# Designing a minibinder for a bacterial pleckstrin homology domain

The target is a bacterial pleckstrin homology domain-containing protein from Chloroflexota.

Target sequence: MVRHAPDLIFDKAGQLERVEAFCLPEETIRAVFNLKGGDADFIAILDKRVLFYGQVFTHSKKAMVTIPYRRIHALSSADESGLPLKRGPFASSKLTLHAGGDSFEFEFHGRERAAQAYRLIMEHWLEDLH

Starting binder sequence: NKKEERRRDLDRRLKILFEDAGVTYDWFVEDLADAYAYYEIVKNEAKSKKEFKEGLAEVKRRVKRAIREFKRYLKSFNKKLKEILRERAAL

This is the structural model for those sequences.
Amino acid sequence: MVRHAPDLIFDKAGQLERVEAFCLPEETIRAVFNLKGGDADFIAILDKRVLFYGQVFTHSKKAMVTIPYRRIHALSSADESGLPLKRGPFASSKLTLHAGGDSFEFEFHGRERAAQAYRLIMEHWLEDLH
Amino acid sequence: NKKEERRRDLDRRLKILFEDAGVTYDWFVEDLADAYAYYEIVKNEAKSKKEFKEGLAEVKRRVKRAIREFKRYLKSFNKKLKEILRERAAL
Repeated sequence: MVRHAPDLIFDKAGQLERVEAFCLPEETIRAVFNLKGGDADFIAILDKRVLFYGQVFTHSKKAMVTIPYRRIHALSSADESGLPLKRGPFASSKLTLHAGGDSFEFEFHGRERAAQAYRLIMEHWLEDLH
Repeated sequence: NKKEERRRDLDRRLKILFEDAGVTYDWFVEDLADAYAYYEIVKNEAKSKKEFKEGLAEVKRRVKRAIREFKRYLKSFNKKLKEILRERAAL
């Protein structure tokens, strides 16, 4: 039976339901974010892994992709380049996850959600390294 | 029974569909508000005609993207709604 964290963050109930169906027993869902763009429609942050749903290759069907924390090599949060007048002192709305020989870009609905995702992934990634 | 369980499942899916519509509408409104906020920055802080024109182009791109994404969502919403209602009517 999948568990929800007490401070679960999610955007769309339909996406949360889909993530629940992919969880193993005793996994904890920390967040499910709808994505504005990039390589996936939504990304889920679990206690043991990151899941996302998207089309990873040009002609592939969309798939639920699993990335265990031990396979993550880098997580970057870069500001948008080329914008002539930038607003405020806040982080990018995009994250890039590097796992294996691949990189995955996720664009969130605002910089706050990207920052939340960054912190949650880092929290579990650093825990898993111990 | 099976028929009653299917009815409850369809009702649940319909509720979720409408809840997700509210979330998506709120993001569309937020995107438009953000585009206008950026226009104010461009208007008040651009230091050259070139910078001003580039800023306006970005405002336009943001609005066009927001409208395009919301239109695509509405098409998907209508398709899902029709499917759920058709299945519900068959019960």

All structures and binding effects described here are computed, and only experiments could confirm them.

## The first helix and target K12 and L85

Round 1 makes the replacement T24W in the binder's first helix, where T24 hydrogen-bonds to target K12. The result is a large predicted loss. The variant cannot be placed reliably on the target, probably because tryptophan is too bulky for this site and lacks the hydroxyl that meets the lysine. The starting design remains the parent, the best design so far, on which each new variant is built and against which it is judged.

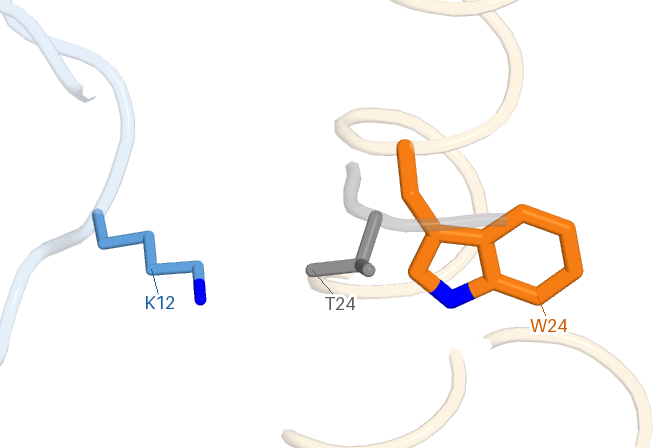
T24W beside target K12, with the old side chain in gray, the new one in orange and the target in blue. Each close-up shows one of several predicted models, with close polar atoms joined by dashes; a bond that most other predictions lack is treated as absent in the text.

Round 2 tries D20T/A37S in the same helix. Binder D20 rests against target K12 and hydrogen-bonds to the backbone of A13 and G14, whereas binder A37 has no lasting contact. The pair is strongly disfavored by the calculation, and no dependable binding position emerges. The contacts make D20T the likelier cause, but this round cannot separate the two.

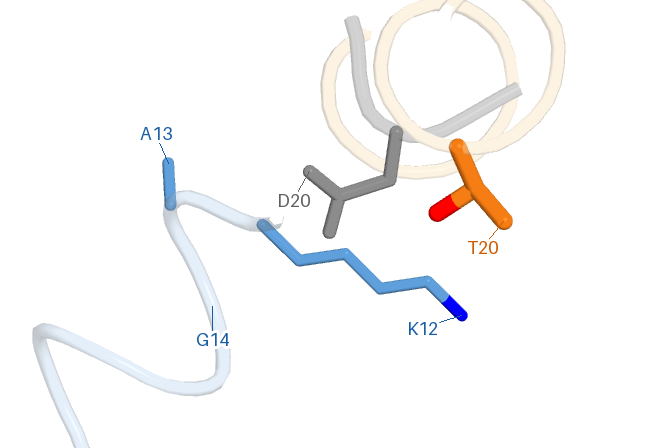
D20T with target K12, A13 and G14.

In round 3, I41M alters a first-helix residue that lies against L85 in a target loop. The score is essentially unchanged, and the parent stays. Methionine still touches L85 and seems an adequate hydrophobic substitute, although binder Y38 and E58 lose their packing against target L85 and L83, respectively.

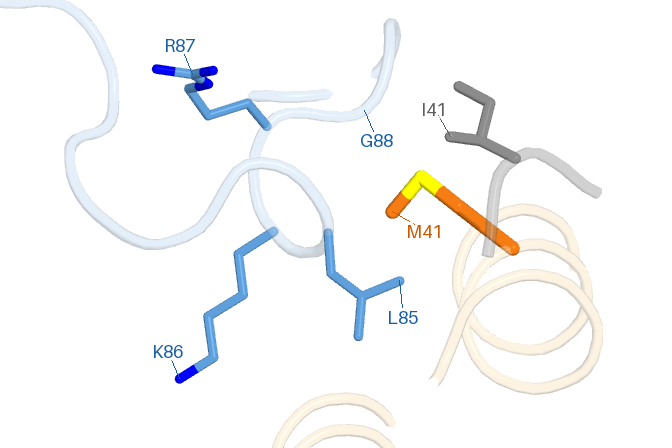
I41M with target L85, K86, R87 and G88.

Round 4 tests I41R at the same contact with target L85. The calculation again has no preference, so I41 is kept. Arginine lies along the leucine and adds a hydrogen bond to its backbone. The position apparently accepts several side chains with a nonpolar stretch.

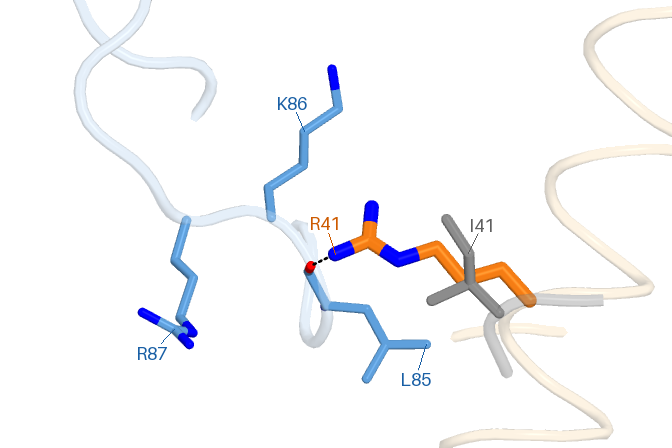
I41R with target L85, K86 and R87.

## Contacts near target K12 and F90

Round 5 introduces T24S/R62E. Binder T24 hydrogen-bonds to target K12, while R62, on the second helix, only grazes target E80 and L83. Together the replacements are predicted to stabilize the complex, and the variant becomes the parent. S24 keeps the hydrogen bond, E62 meets target F90, and binder V23 and D34 gain contacts with target K12 and P89, respectively. Serine may allow a closer fit, and glutamate may suit a target loop carrying K86 and R87, but neither is tested alone.

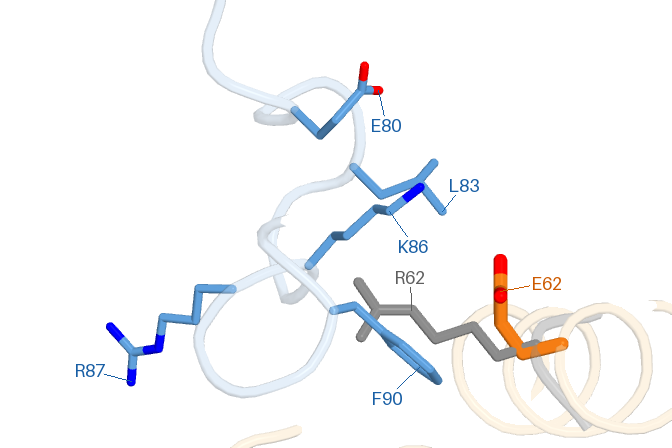
R62E with target E80, L83, K86, R87 and F90.

Round 6 makes D20L/E69M, changing the aspartate bonded to the target backbone at A13 and G14 and a second-helix glutamate that brushes target K36. The variant is far inferior by the score and has no reliable docking arrangement. A leucine side chain cannot form hydrogen bonds, which may explain the result, though E69M could contribute.

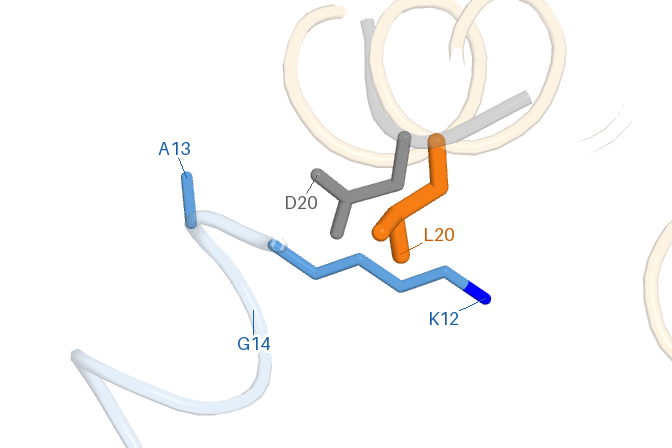
D20L, overlaid on the parent's pose, with target K12, A13 and G14.

In round 7, E5A changes a residue early in the first helix with no persistent target contact. Neither gain nor loss is predicted, and the parent is retained. Alanine also stays clear of the target. Binder Y38 loses its hydrogen bond to the backbone of target L85, at no evident cost.

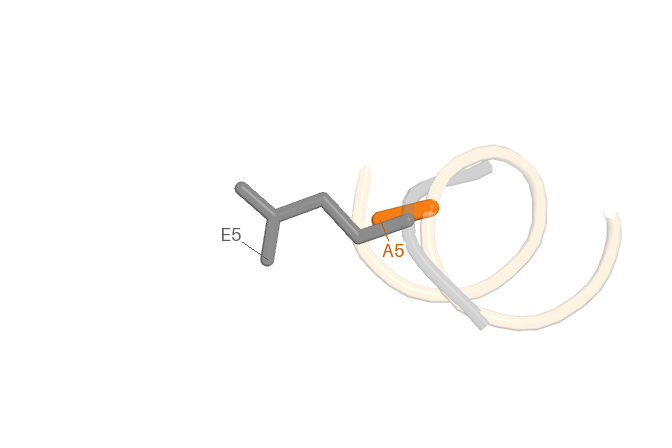
E5A, with no target residue near enough to draw.

Round 8 tries W27T/Y38F in the first helix. W27 covers target D11, N34, H109 and R113, and Y38 touches target L85, K86 and F90 while bonding to the L85 backbone. The variant scores level with the parent and is not adopted. T27 retains only target H109, and F38 only target F90. Binder D31 trades its salt bridge with target K36 for a hydrogen bond to H109, binder E30 pairs with target R113, and binder V23 reaches target D11. These new contacts may offset the lost packing.

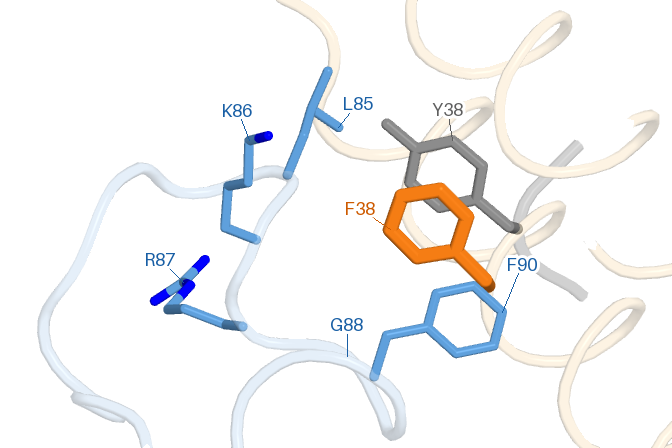
Y38F with target L85, K86, R87, G88 and F90.

Round 9 examines D20E/E62Y. In the parent, D20 bonds to the backbone of target A13 and G14, and E62 leans on target F90. A predicted loss follows. E20 keeps the bond to G14 but not to A13, and binder V23 and S24 lose hold of target K12. Y62 still touches target F90 and adds a hydrogen bond to K36. The longer acid at position 20 plausibly displaces its neighbors, although its effect is not isolated.

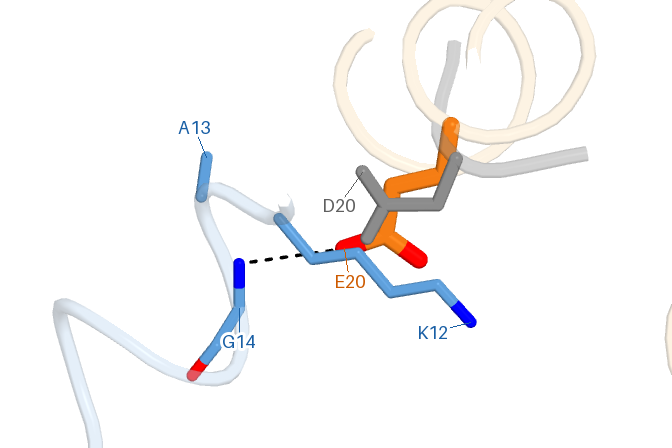
D20E with target K12, A13 and G14.

In round 10, V23Y replaces a first-helix valine nestled against target K12. It is predicted to destabilize the complex severely. No trustworthy pose is found, suggesting that there is too little room here for the aromatic ring.

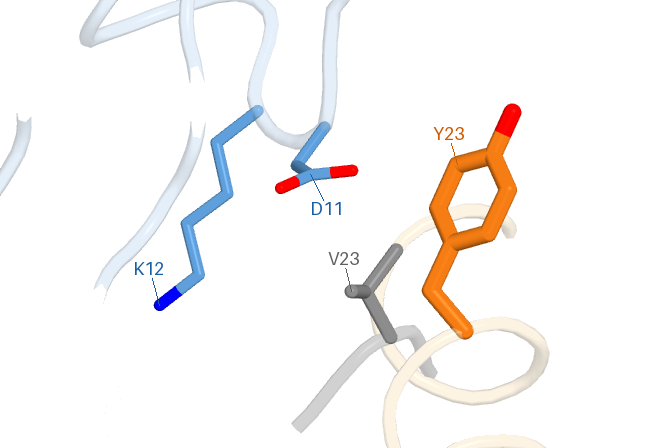
V23Y with target D11 and K12.

Round 11 applies D20T alone to the binder residue that engages target K12, A13 and G14. The calculation strongly disfavors it. T20 makes no stable contact, the binder shifts, and its V23 and S24 separate from target K12. D20T is thus sufficient for a large predicted loss without A37S. Target A13 and G14 lie at the start of a helix, where exposed backbone NH groups commonly attract a carboxylate, and short, neutral threonine probably cannot fill that role.

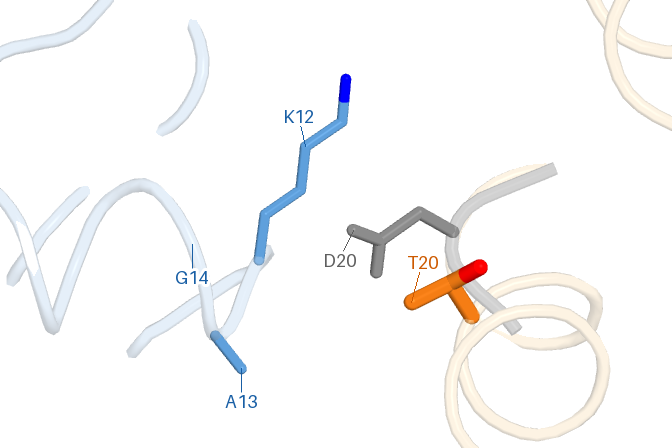
D20T beside target K12, A13 and G14.

Round 12 makes D34E, lengthening a first-helix residue that touches target P89. The variant is inferior by the score. E34 only skims target R87, while binder Y38 and E62 leave target F90 for R87, E62 through a salt bridge. The longer side chain may fit this loop less well, but the contacts do not settle the cause.

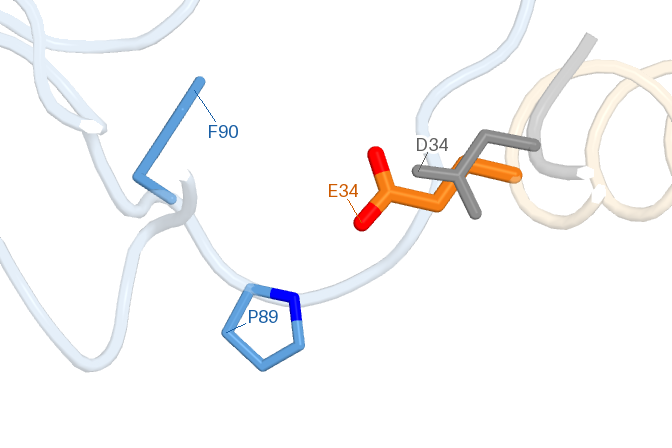
D34E with target P89 and F90.

## The surface around target H109 and K36

In round 13, W27F changes the binder ring that covers target D11, N34, H109 and R113. This brings a predicted gain, and F27 joins S24 and E62 in the parent. Phenylalanine keeps the same partners, binder V23 gains target D11, and binder E62 forms a salt bridge with target R87, while some packing against target P89 and F90 disappears. The smaller ring may let the helix settle more comfortably.

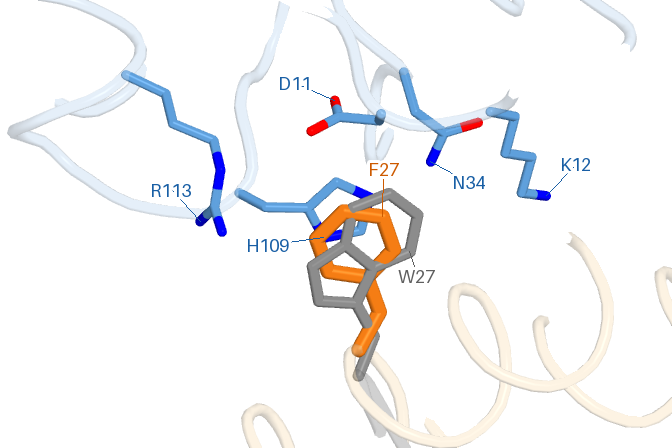
W27F with target D11, K12, N34, H109 and R113.

Round 14 tests F27L on that same target patch. The calculation rates the two about equally, so F27 stays. Leucine reaches only target N34 and H109, and binder D31 exchanges its salt bridge with target K36 for a hydrogen bond to H109. As with T27, neighboring contacts may compensate for a smaller side chain.

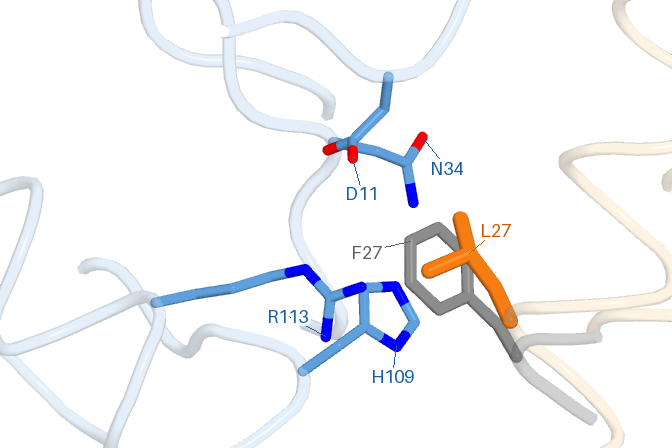
F27L with target D11, N34, H109 and R113.

Round 15 introduces D31E/E62Y at binder residues that form salt bridges with target K36 and R87, respectively. The predicted effect is neutral, and the parent is unchanged. Both bridges disappear, but both new side chains lie against target K36, with Y62 also hydrogen-bonding to it and touching target F90. The exchange appears roughly even.

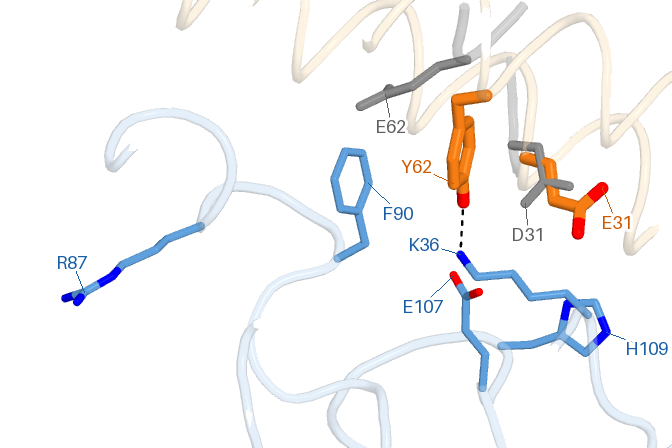
D31E/E62Y with target K36, R87, F90, E107 and H109.

## Both helices around target K12

Round 16 makes Y73D on the second helix, where the tyrosine has only glancing contact with target K12. The variant is superior by the score and becomes the parent. D73 forms a salt bridge with that lysine, and binder E69 now rests against target K36. Giving K12 an oppositely charged partner probably helps secure the second helix alongside the first.

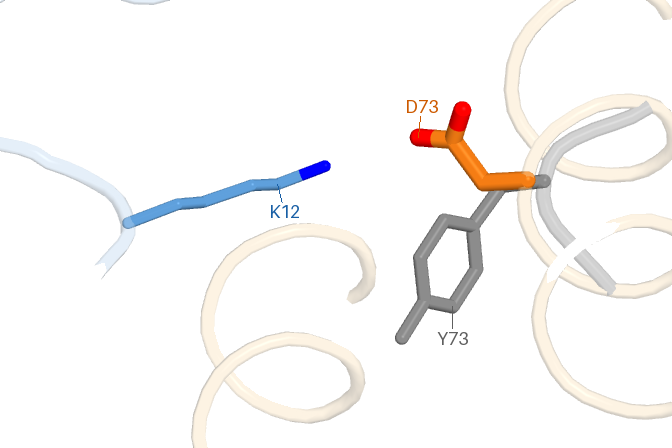
Y73D with target K12.

Round 17 tries D20N/E69A. Binder D20 holds the backbone of target A13 and G14, while E69 touches target K36 and bonds to the backbone of G37. The pair is predicted to destabilize the complex. N20 and A69 still touch target K12 and K36, respectively, but those backbone bonds are gone. Because asparagine resembles aspartate in size, the result suggests that charge matters at position 20, though E69A may share responsibility.

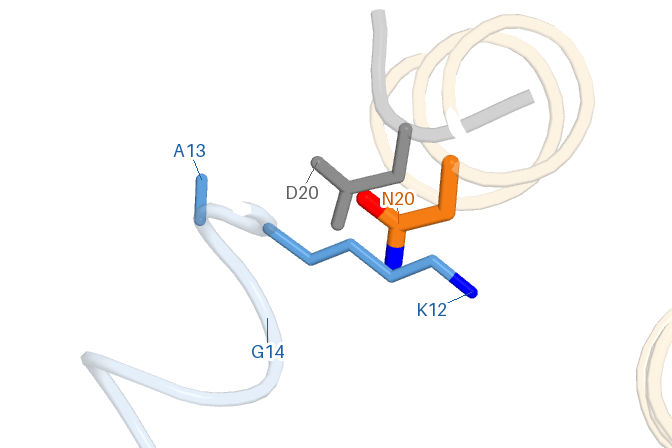
D20N with target K12, A13 and G14.

In round 18, S24T/F27W restores two starting residues. Binder S24 bonds to target K12, and F27 covers target D11, N34, H109 and R113. The predicted loss is large. T24 and W27 keep these partners, but binder V23 loses target D11 and binder E30 loses its salt bridge with target R113. Added bulk may disturb the seating of the helix, although the contacts hardly explain so large an effect.

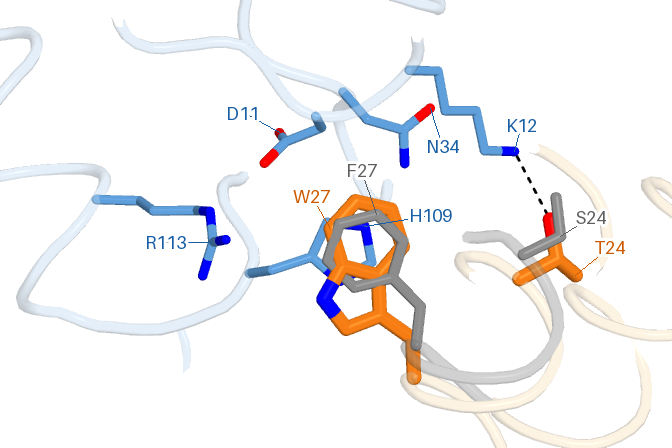
S24T/F27W with target D11, K12, N34, H109 and R113.

## The whole interface

The best design is the parent from round 16. It carries T24S/W27F/R62E/Y73D, is far superior to the starting design by the score, and has a confidently predicted interface.

Final binder sequence: NKKEERRRDLDRRLKILFEDAGVSYDFFVEDLADAYAYYEIVKNEAKSKKEFKEGLAEVKREVKRAIREFKRDLKSFNKKLKEILRERAAL

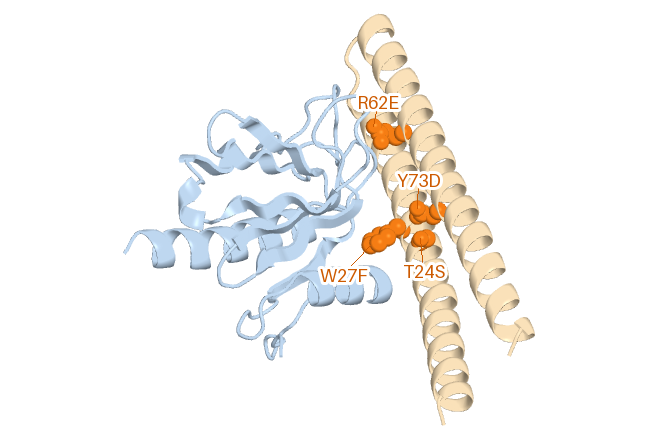
The final complex, with the target in pale blue, the binder in pale orange and the side chains that differ from the start as orange spheres.

The predictions favor a binder that fits closely around target K12 and the adjoining backbone. This calls for aspartate at binder position 20, a compact nonpolar residue at 23, a small hydroxyl-bearing residue at 24 and an acid at 73. At position 27, phenylalanine suits the patch around target H109 better than tryptophan, and leucine does about as well as phenylalanine.

Around this center, binder R12, E30, D31 and R65 pair with the opposite charges of target E17, R113, K36 and E107, although their individual value is not established. Contacts with the target loop carrying L85 and F90 appear more forgiving, with binder position 41 accepting isoleucine, methionine or arginine. The predictions argue against large aromatic residues at 23 or 24, glutamate at 34 and, most consistently, replacing D20.